User: The target is a STAS/SEC14 domain-containing protein from Hymenobacter.

Target sequence: MLTYSFTHPDGREYCRAEYNETDHWLQATWKGVVTTPDGQHGAAAMVQQLHLSQVPYLLNDNSQVLGPWFDSVDWLQRIWAPQTERLGLRYVAHVLQPHTEDDLGLLLQHNPFAGKFELQFFSTLADAAMWLRDCQRLDAQRGLQAPPPRATTA

Starting minibinder: MKLSKEEREKLEETISELEDKLNRQLKFRDFLKEKVEEAYEKLLNSSDPEEAAREYKEAYLRLAIIEQQVKQYEKELEEAKKLR

Computed backbone of the complex, before any changes:
């Protein structure tokens, strides 16, 4: 239901965080150069979305990001990951930005999300979405409920 | 250390969840192994070997990350089973 859109002062959108009504997961899309403050703003909006929606699935799409990740690894590890885990986040599908091999090397050396939730990296949005649907299918087979309908349930 | 009934029930729930997580990670690892093989074949046959080498490195690093995750879940599962 809720969509958060974050823009630079010049009007360019750098993050859109929304609930995907078709596939029933949270989806964050990042574009362009993302500074550290901008990244923390968008990441905090995902916490709000988790609180409101209670869905355990996040698709984080960096395929249109330019340049390196924002320098917030410590903040994500100390603040964001524990908070989102407490709110019920269980699966994160991360779509990689182009030319990401240096970032992957840093993640192998120091992964801020290790032990928090299931995090997987994908080269394409289609593969990320397919993996999240498989997670949802397996959760349904275990008897975990689909996300609740909106406030008016019959 | 002797576990209460409630603690034993929580332990079995944790073990079951770790087994599910590990099974998903193992399936994804197999998928990434296929991607590494595909990237290597592209490298052998590419007219642009620098780009193909970059793609191979990316695929191999993704596989290394999942291998780390698998080892972590295997260790956690074994430690949990010791508490039974």
């Amino acid at each position: 239901m809720l969509t958060y859109s974050f823009t630079h002062p010049d009007g360019r959108e750098y993050c859109r965080a929304e609930y995907n009504e078709t596939d029933h997961w949270l989806q964050a899309t990042w574009k362009g150069v993302v500074t550290t403050p901008d990244g923390q703003h968008g990441a905090a909006a995902m916490v709000q979305q988790l609180h409101l929606s209670q869905v355990p699935y996040l698709l984080n799409d960096n395929s249109q990001v330019l340049g390196p990740w924002f320098d917030s690894v410590d903040w994500l590890q100390r603040i964001w990951a524990p908070q989102t885990e407490r709110l019920g986040l269980r699966y994160v599908a991360h779509v990689l930005q182009p030319h990401t091999e240096d970032d992957l090397g840093l993640l192998l050396q120091h992964n801020p999300f290790a032990g928090k939730f299931e995090l997987q990296f994908f080269s394409t949005l289609a593969d990320a979405a397919m993996w999240l649907r498989d997670c949802q299918r397996l959760d349904a087979q275990r008897g975990l409920q689909a996300p609740p309908p909106r406030a008016t349930t019959a | 250390m002797k576990l209460s009934k409630e603690e034993r029930e929580k332990l079995e729930e944790t073990i079951s969840e770790l087994e599910d997580k590990l099974n998903r990670q193992l399936k994804f690892r197999d998928f990434l192994k296929e991607k590494v093989e595909e990237a290597y074949e592209k490298l052998l046959n590419s007219s642009d070997p620098e780009e193909a080498a970059r793609e191979y490195k990316e695929a191999y690093l993704r596989l290394a990350i999942i291998e780390q995750q698998v080892k972590q879940y295997e260790k956690e599962l074994e430690e949990a089973k010791k508490l039974r």

Advisor: All structures here, and all verdicts on whether an edit helps binding, are computed rather than measured.

User: What does Phe28→Arg/Arg54→Lys do to the binder?

Advisor: This mutant is a poorer predicted binder. In the parent, Phe28 rests against target Gln120 and Phe122, and Arg54 against target His99 and Glu101. The mutant cannot be placed reliably, so its contacts are unknown. Losing an aromatic partner for target Phe122 may be costly.

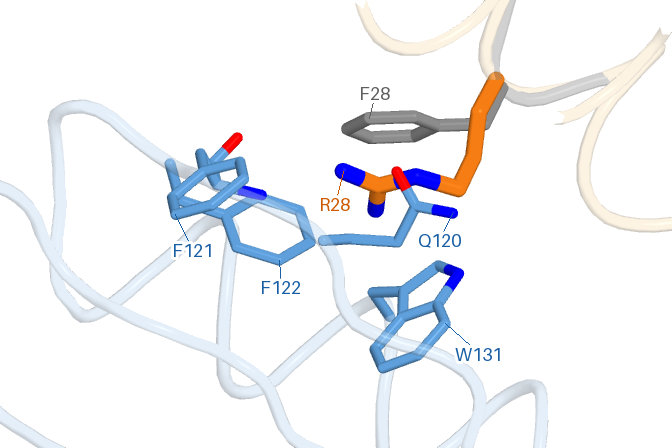
Phe28→Arg is overlaid on the parent's pose near target Gln120, Phe122 and Trp131, with the old side chain gray, the new one orange and target residues blue. Each close-up shows one of several predicted models, with close polar atoms joined by dashes; the text follows the consensus of the predictions, so the two can differ.

User: What about Glu17→Lys/Gln69→Ile?

Advisor: Predicted affinity falls. The parent's Glu17 has no consistent partner, but its Gln69 hydrogen-bonds to target Gln120. An isoleucine side chain cannot make that bond, a possible explanation, although the mutant's placement is uncertain.

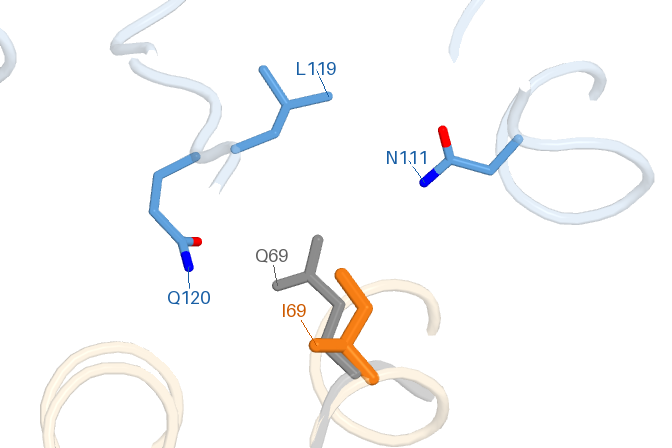
Gln69→Ile is overlaid on the parent's pose beside target Asn111, Leu119 and Gln120.

User: And Gln25→Arg/Arg54→Thr/Gln69→Arg?

Advisor: The combination is predicted to be damaging. Both parent glutamines hydrogen-bond to target Gln120, and Gln25 also to target Glu118. No dependable complex emerges, but two arginines might crowd this polar patch, while threonine may fall short of target His99 and Glu101.

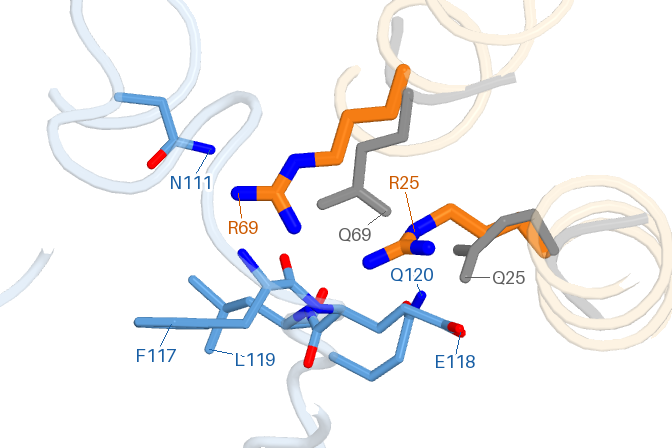
Gln25→Arg/Gln69→Arg is superimposed on the parent's pose near target Glu118, Leu119 and Gln120.

User: How does Glu51→His/Ala64→Tyr/Gln69→Thr fare?

Advisor: Predicted affinity is lower, so the starting design remains the parent. Its Glu51 only grazes target His99, while Ala64 sits against target Leu108. Tyrosine may be too bulky there, and threonine too short to reach target Gln120, though the mutant's arrangement is unresolved.

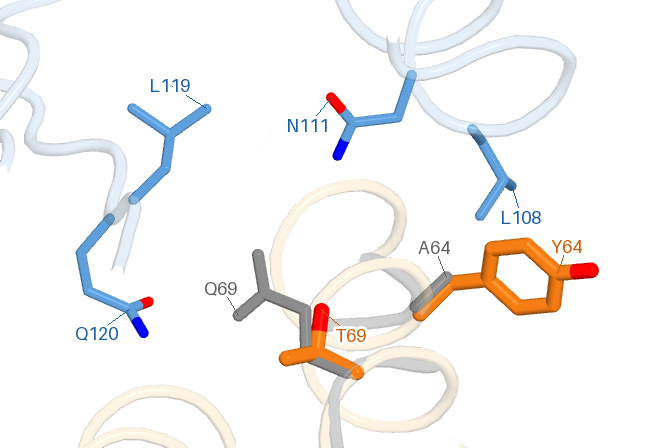
Ala64→Tyr/Gln69→Thr is overlaid on the parent's pose near target Leu108 and Gln120.

User: What happens with Arg62→Val/Tyr73→Phe?

Advisor: This is a better predicted binder and becomes the parent. On the binder's second helix, Arg62 touched target Leu104 and Phe122 and hydrogen-bonded to Ser123 and the Phe121 backbone. Val62 gives up those bonds and nestles against target Leu104 and Phe121, suggesting that a compact nonpolar group suits this hydrophobic spot. Binder Phe73 leans on target Glu118, which tyrosine only brushed. Either edit could contribute.

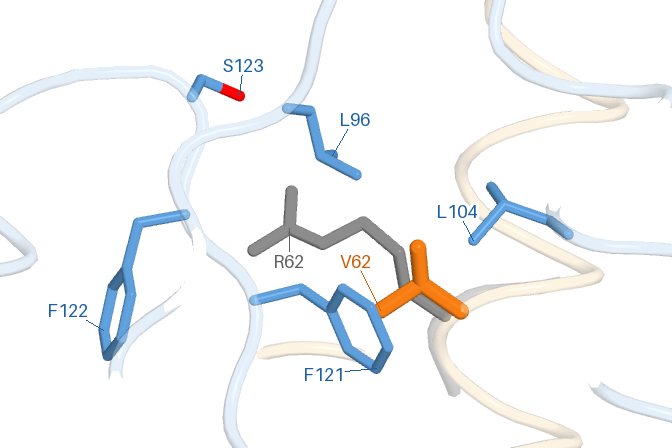
Arg62→Val is shown among target Leu104, Phe121, Phe122 and Ser123.

User: What about Phe28→Gln/Glu51→Ser?

Advisor: The pair is predicted to diminish binding. Binder Gln28 still meets target Phe122 but lacks the ring's contact with Gln120, and Ser51 loses a faint contact with target His99. Packing also loosens at binder Gln25, Leu61 and Gln69. Position 28 may need a ring's broad surface.

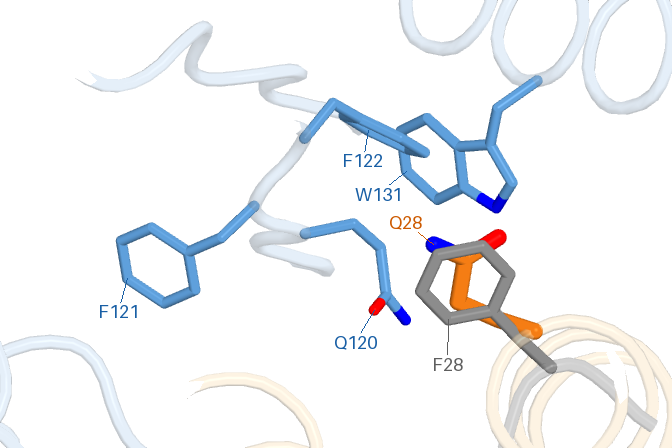
Phe28→Gln appears beside target Gln120, Phe122 and Trp131.

User: And Arg24→Leu/Gln72→Asn?

Advisor: Predicted affinity falls sharply. On the parent's first helix, Arg24 lies against target Tyr91 and Leu138 and forms a salt bridge with Glu118; binder Gln72 touches target Gly115. The mutant has no trustworthy placement, but leucine cannot supply that bridge, which plausibly matters.

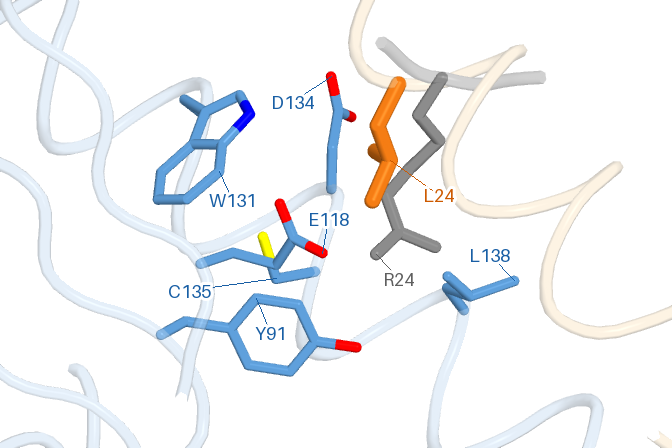
Arg24→Leu is shown with target Tyr91, Glu118, Asp134 and Leu138.

User: What comes of Ser16→Gln/Asp20→Gln/Gln25→Lys?

Advisor: It is a much poorer predicted binder. The parent holds target Arg142 through a hydrogen bond from Ser16 and a salt bridge from Asp20, while its Gln25 contacts target Glu118. Removing the negative charge may weaken that hold, although the new contacts cannot be established.

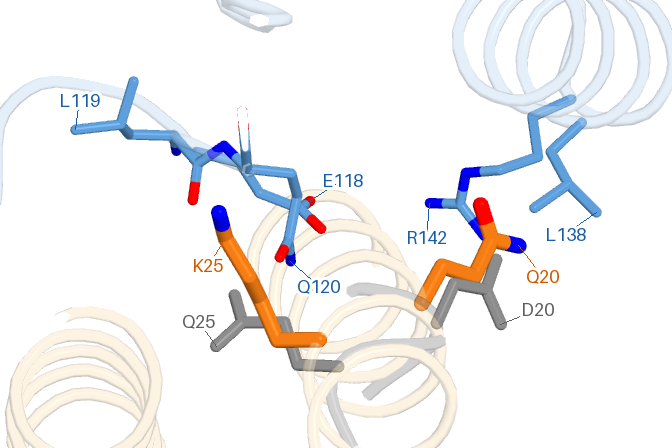
Asp20→Gln/Gln25→Lys is overlaid on the parent's pose near target Glu118, Gln120 and Arg142.

User: How about Ser16→Asp/Arg24→Glu?

Advisor: This is predicted to be severely damaging. It replaces the serine bonded to target Arg142 and reverses the charge facing target Glu118. The geometry is uncertain, but repulsion is plausible, and both replacements of binder Arg24 fit a need for positive charge there.

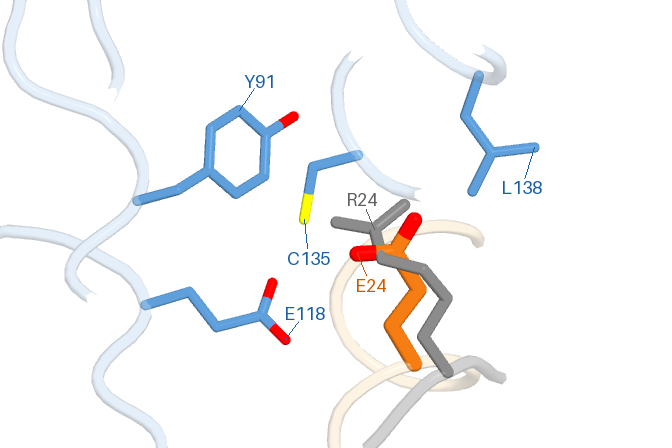
Arg24→Glu is superimposed on the parent's pose beside target Tyr91, Glu118 and Leu138.

User: What does Glu17→Met/Gln25→His do?

Advisor: Predicted affinity is far lower. In this parent, Glu17 forms a salt bridge with target Arg90 and touches Leu144. Methionine cannot keep the bridge, and histidine may fit against target Glu118 less well than glutamine. Without a reliable complex, both explanations are tentative.

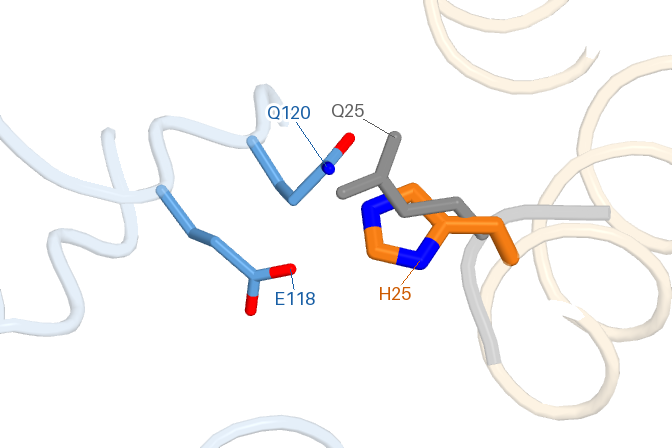
Gln25→His appears next to target Glu118 and Gln120.

User: And Glu13→Phe/Phe28→Tyr/Glu58→Ile?

Advisor: Predicted affinity rises, making this the parent. Binder Glu13 scarcely reached target Arg142, whereas Phe13 lies against target Pro147. Binder Tyr28 keeps contact with target Gln120 and trades Phe122 packing for a hydrogen bond to the Phe121 backbone. Binder Ile58 loses a bond to the target's Thr100 backbone but fits against Thr100 and Glu101. Removing a negative charge beside target Glu101 probably relieves repulsion, though no edit is tested alone.

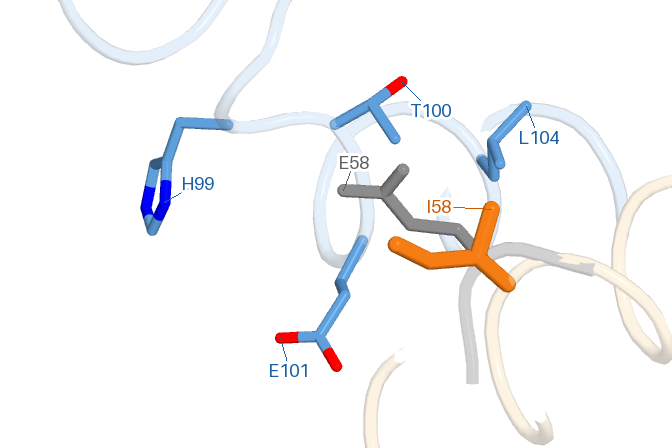
Glu58→Ile is shown with target His99, Thr100, Glu101 and Leu104.

User: What about Arg54→Asn/Gln69→Asn?

Advisor: These edits are predicted to diminish binding greatly. Binder Arg54 bonded to the target's Pro98 backbone and touched Glu101; Asn54 bonds to target His99 instead. Binder Asn69 loses glutamine's bond to the target's Leu119 backbone, perhaps for lack of reach. Hydrophobic contacts from binder Val62, Ile65 and Ile66 also thin out.

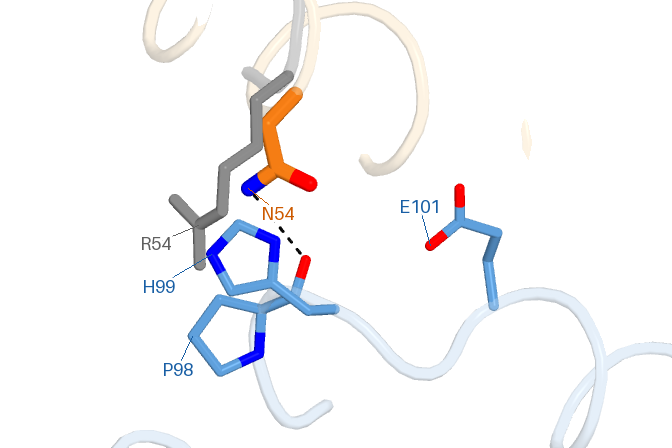
Arg54→Asn is shown near target Pro98, His99 and Glu101, with the parent overlaid on the mutant's pose.

User: How does Arg54→Ala/Gln69→Arg compare with the parent?

Advisor: It is a poorer predicted binder. Binder Ala54 loses the bond to target Pro98 and hardly reaches Glu101. Binder Arg69 keeps the bond to target Leu119 and adds one to Gln120, but binder Ile65 and Ile66 lose target Leu107 and Phe121, respectively. The added polar contact apparently does not offset the losses.

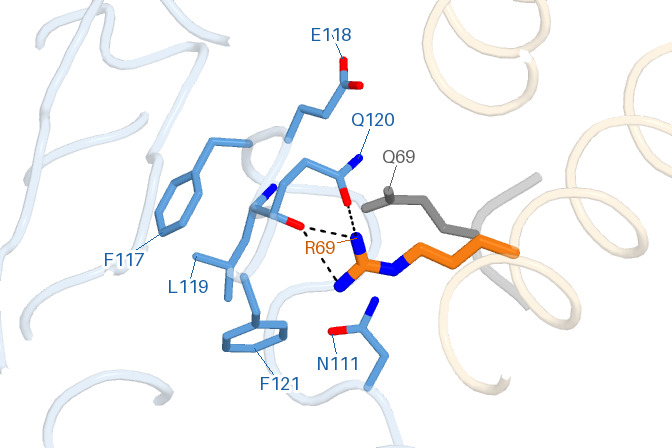
Gln69→Arg appears among target Glu118, Leu119, Gln120 and Phe121.

User: What happens with Lys10→Arg/Val62→Arg?

Advisor: Predicted affinity falls. Binder position 10 goes from no stable contact to skimming target Pro148. Binder Arg62 keeps target Phe121 but loses Leu104, and packing recedes at binder Ile58 and Ile65. This supports the idea that a long, charged side chain fits poorly at 62.

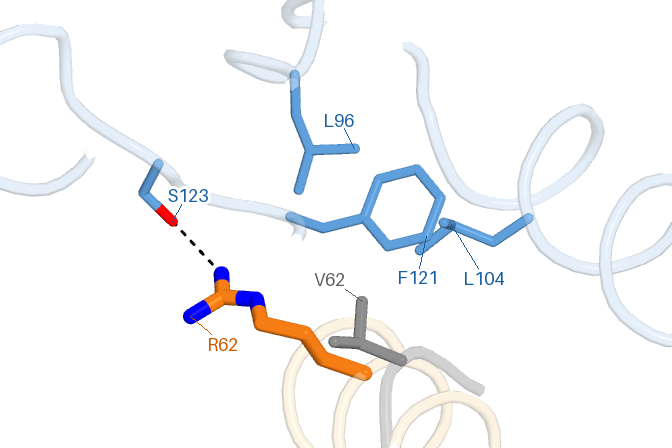
Val62→Arg is shown beside target Leu96, Leu104, Phe121 and Ser123.

User: And Ser4→Thr/Leu32→His?

Advisor: The pair is predicted to boost binding greatly, and this mutant becomes the parent. Binder position 4, in a loop, has no lasting target contact before or after. Binder Leu32 had none either, but His32 hydrogen-bonds to target Gln120 and the Phe121 backbone and rests against Phe122. Histidine is the likelier contributor, since its polar ring can both bond to and cover this strand. Nearby, binder Tyr28 leaves target Gln120, and binder Arg24 shifts from target Leu138 to Asp134.

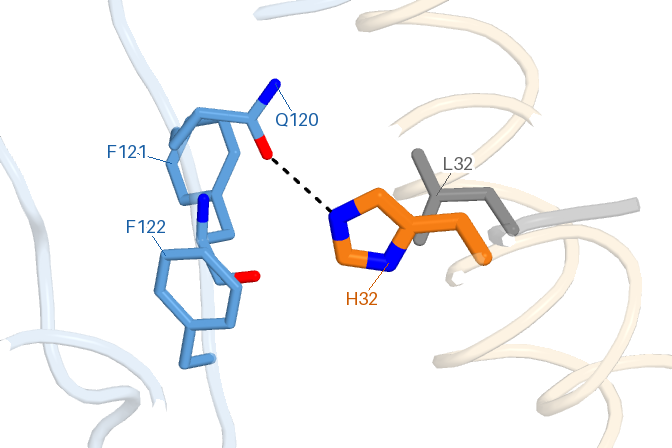
Leu32→His appears alongside target Gln120, Phe121 and Phe122.

User: What about Phe13→Tyr/Ile66→Tyr?

Advisor: Predicted affinity is lower. Binder Tyr13 retains the backbone bond to target Arg142 but lies against Arg142 and Pro147 instead of Leu144. Binder Tyr66 keeps isoleucine's contact with target Gln120 and adds bonds to it and the Phe121 backbone. However, binder His32 loses its bond to target Gln120, so the two rings may compete for one site.

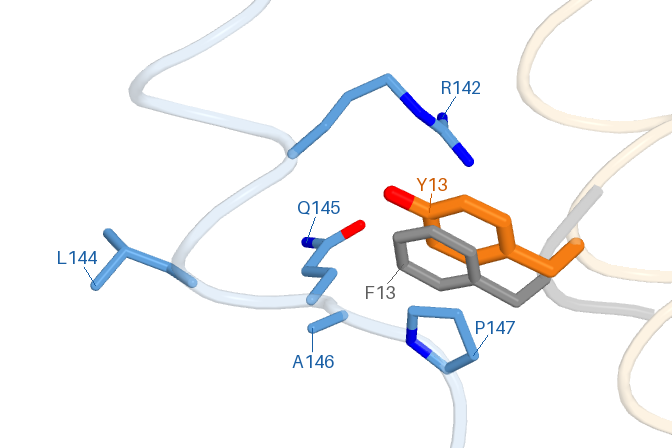
Phe13→Tyr is shown near target Arg142, Leu144 and Pro147.

User: Which design comes out best?

Advisor: The one carrying Ser4→Thr/Glu13→Phe/Phe28→Tyr/Leu32→His/Glu58→Ile/Arg62→Val/Tyr73→Phe. It is a far better predicted binder than the start, with a confidently modelled interface.

Its sequence: MKLTKEEREKLEFTISELEDKLNRQLKYRDFHKEKVEEAYEKLLNSSDPEEAAREYKIAYLVLAIIEQQVKQFEKELEEAKKLR

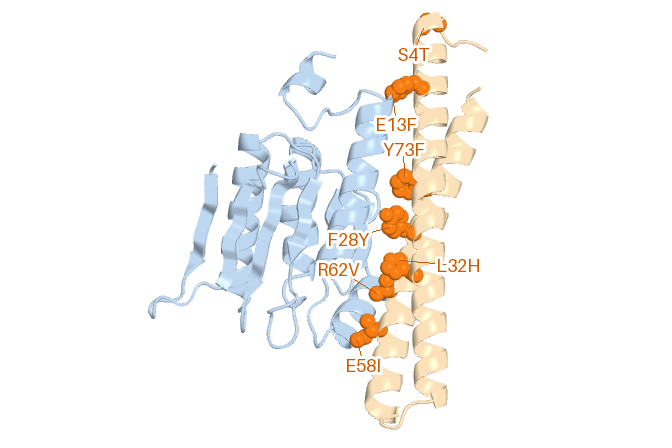
The whole complex shows the target in pale blue and the binder in pale orange, with side chains changed from the start as orange spheres.

User: What does this target want from a binder?

Advisor: On the binder's first helix, the predictions favor complementary charges: Asp20, supported by Ser16, for target Arg142; Arg24 for target Glu118; and Lys27 for target Asp134. They also favor rings at binder 28, 31 and 32 around target Phe122, with His32 bonding to the strand and Tyr28 now to target Asp134.

On the second helix, they favor aliphatic side chains at 58, 61, 62, 64 and 65, covering the target's Thr100 to Leu108 helix and Phe121. Binder Arg54 and Gln69 flank this patch with side chains long enough to bond to the target backbone.

They disfavor removing the charges at binder 20 and 24, replacing Gln25, shortening 54 or 69, putting arginine at 62, and crowding His32 with tyrosine at 66. Because every mutant combines edits, these preferences for individual positions remain inferences.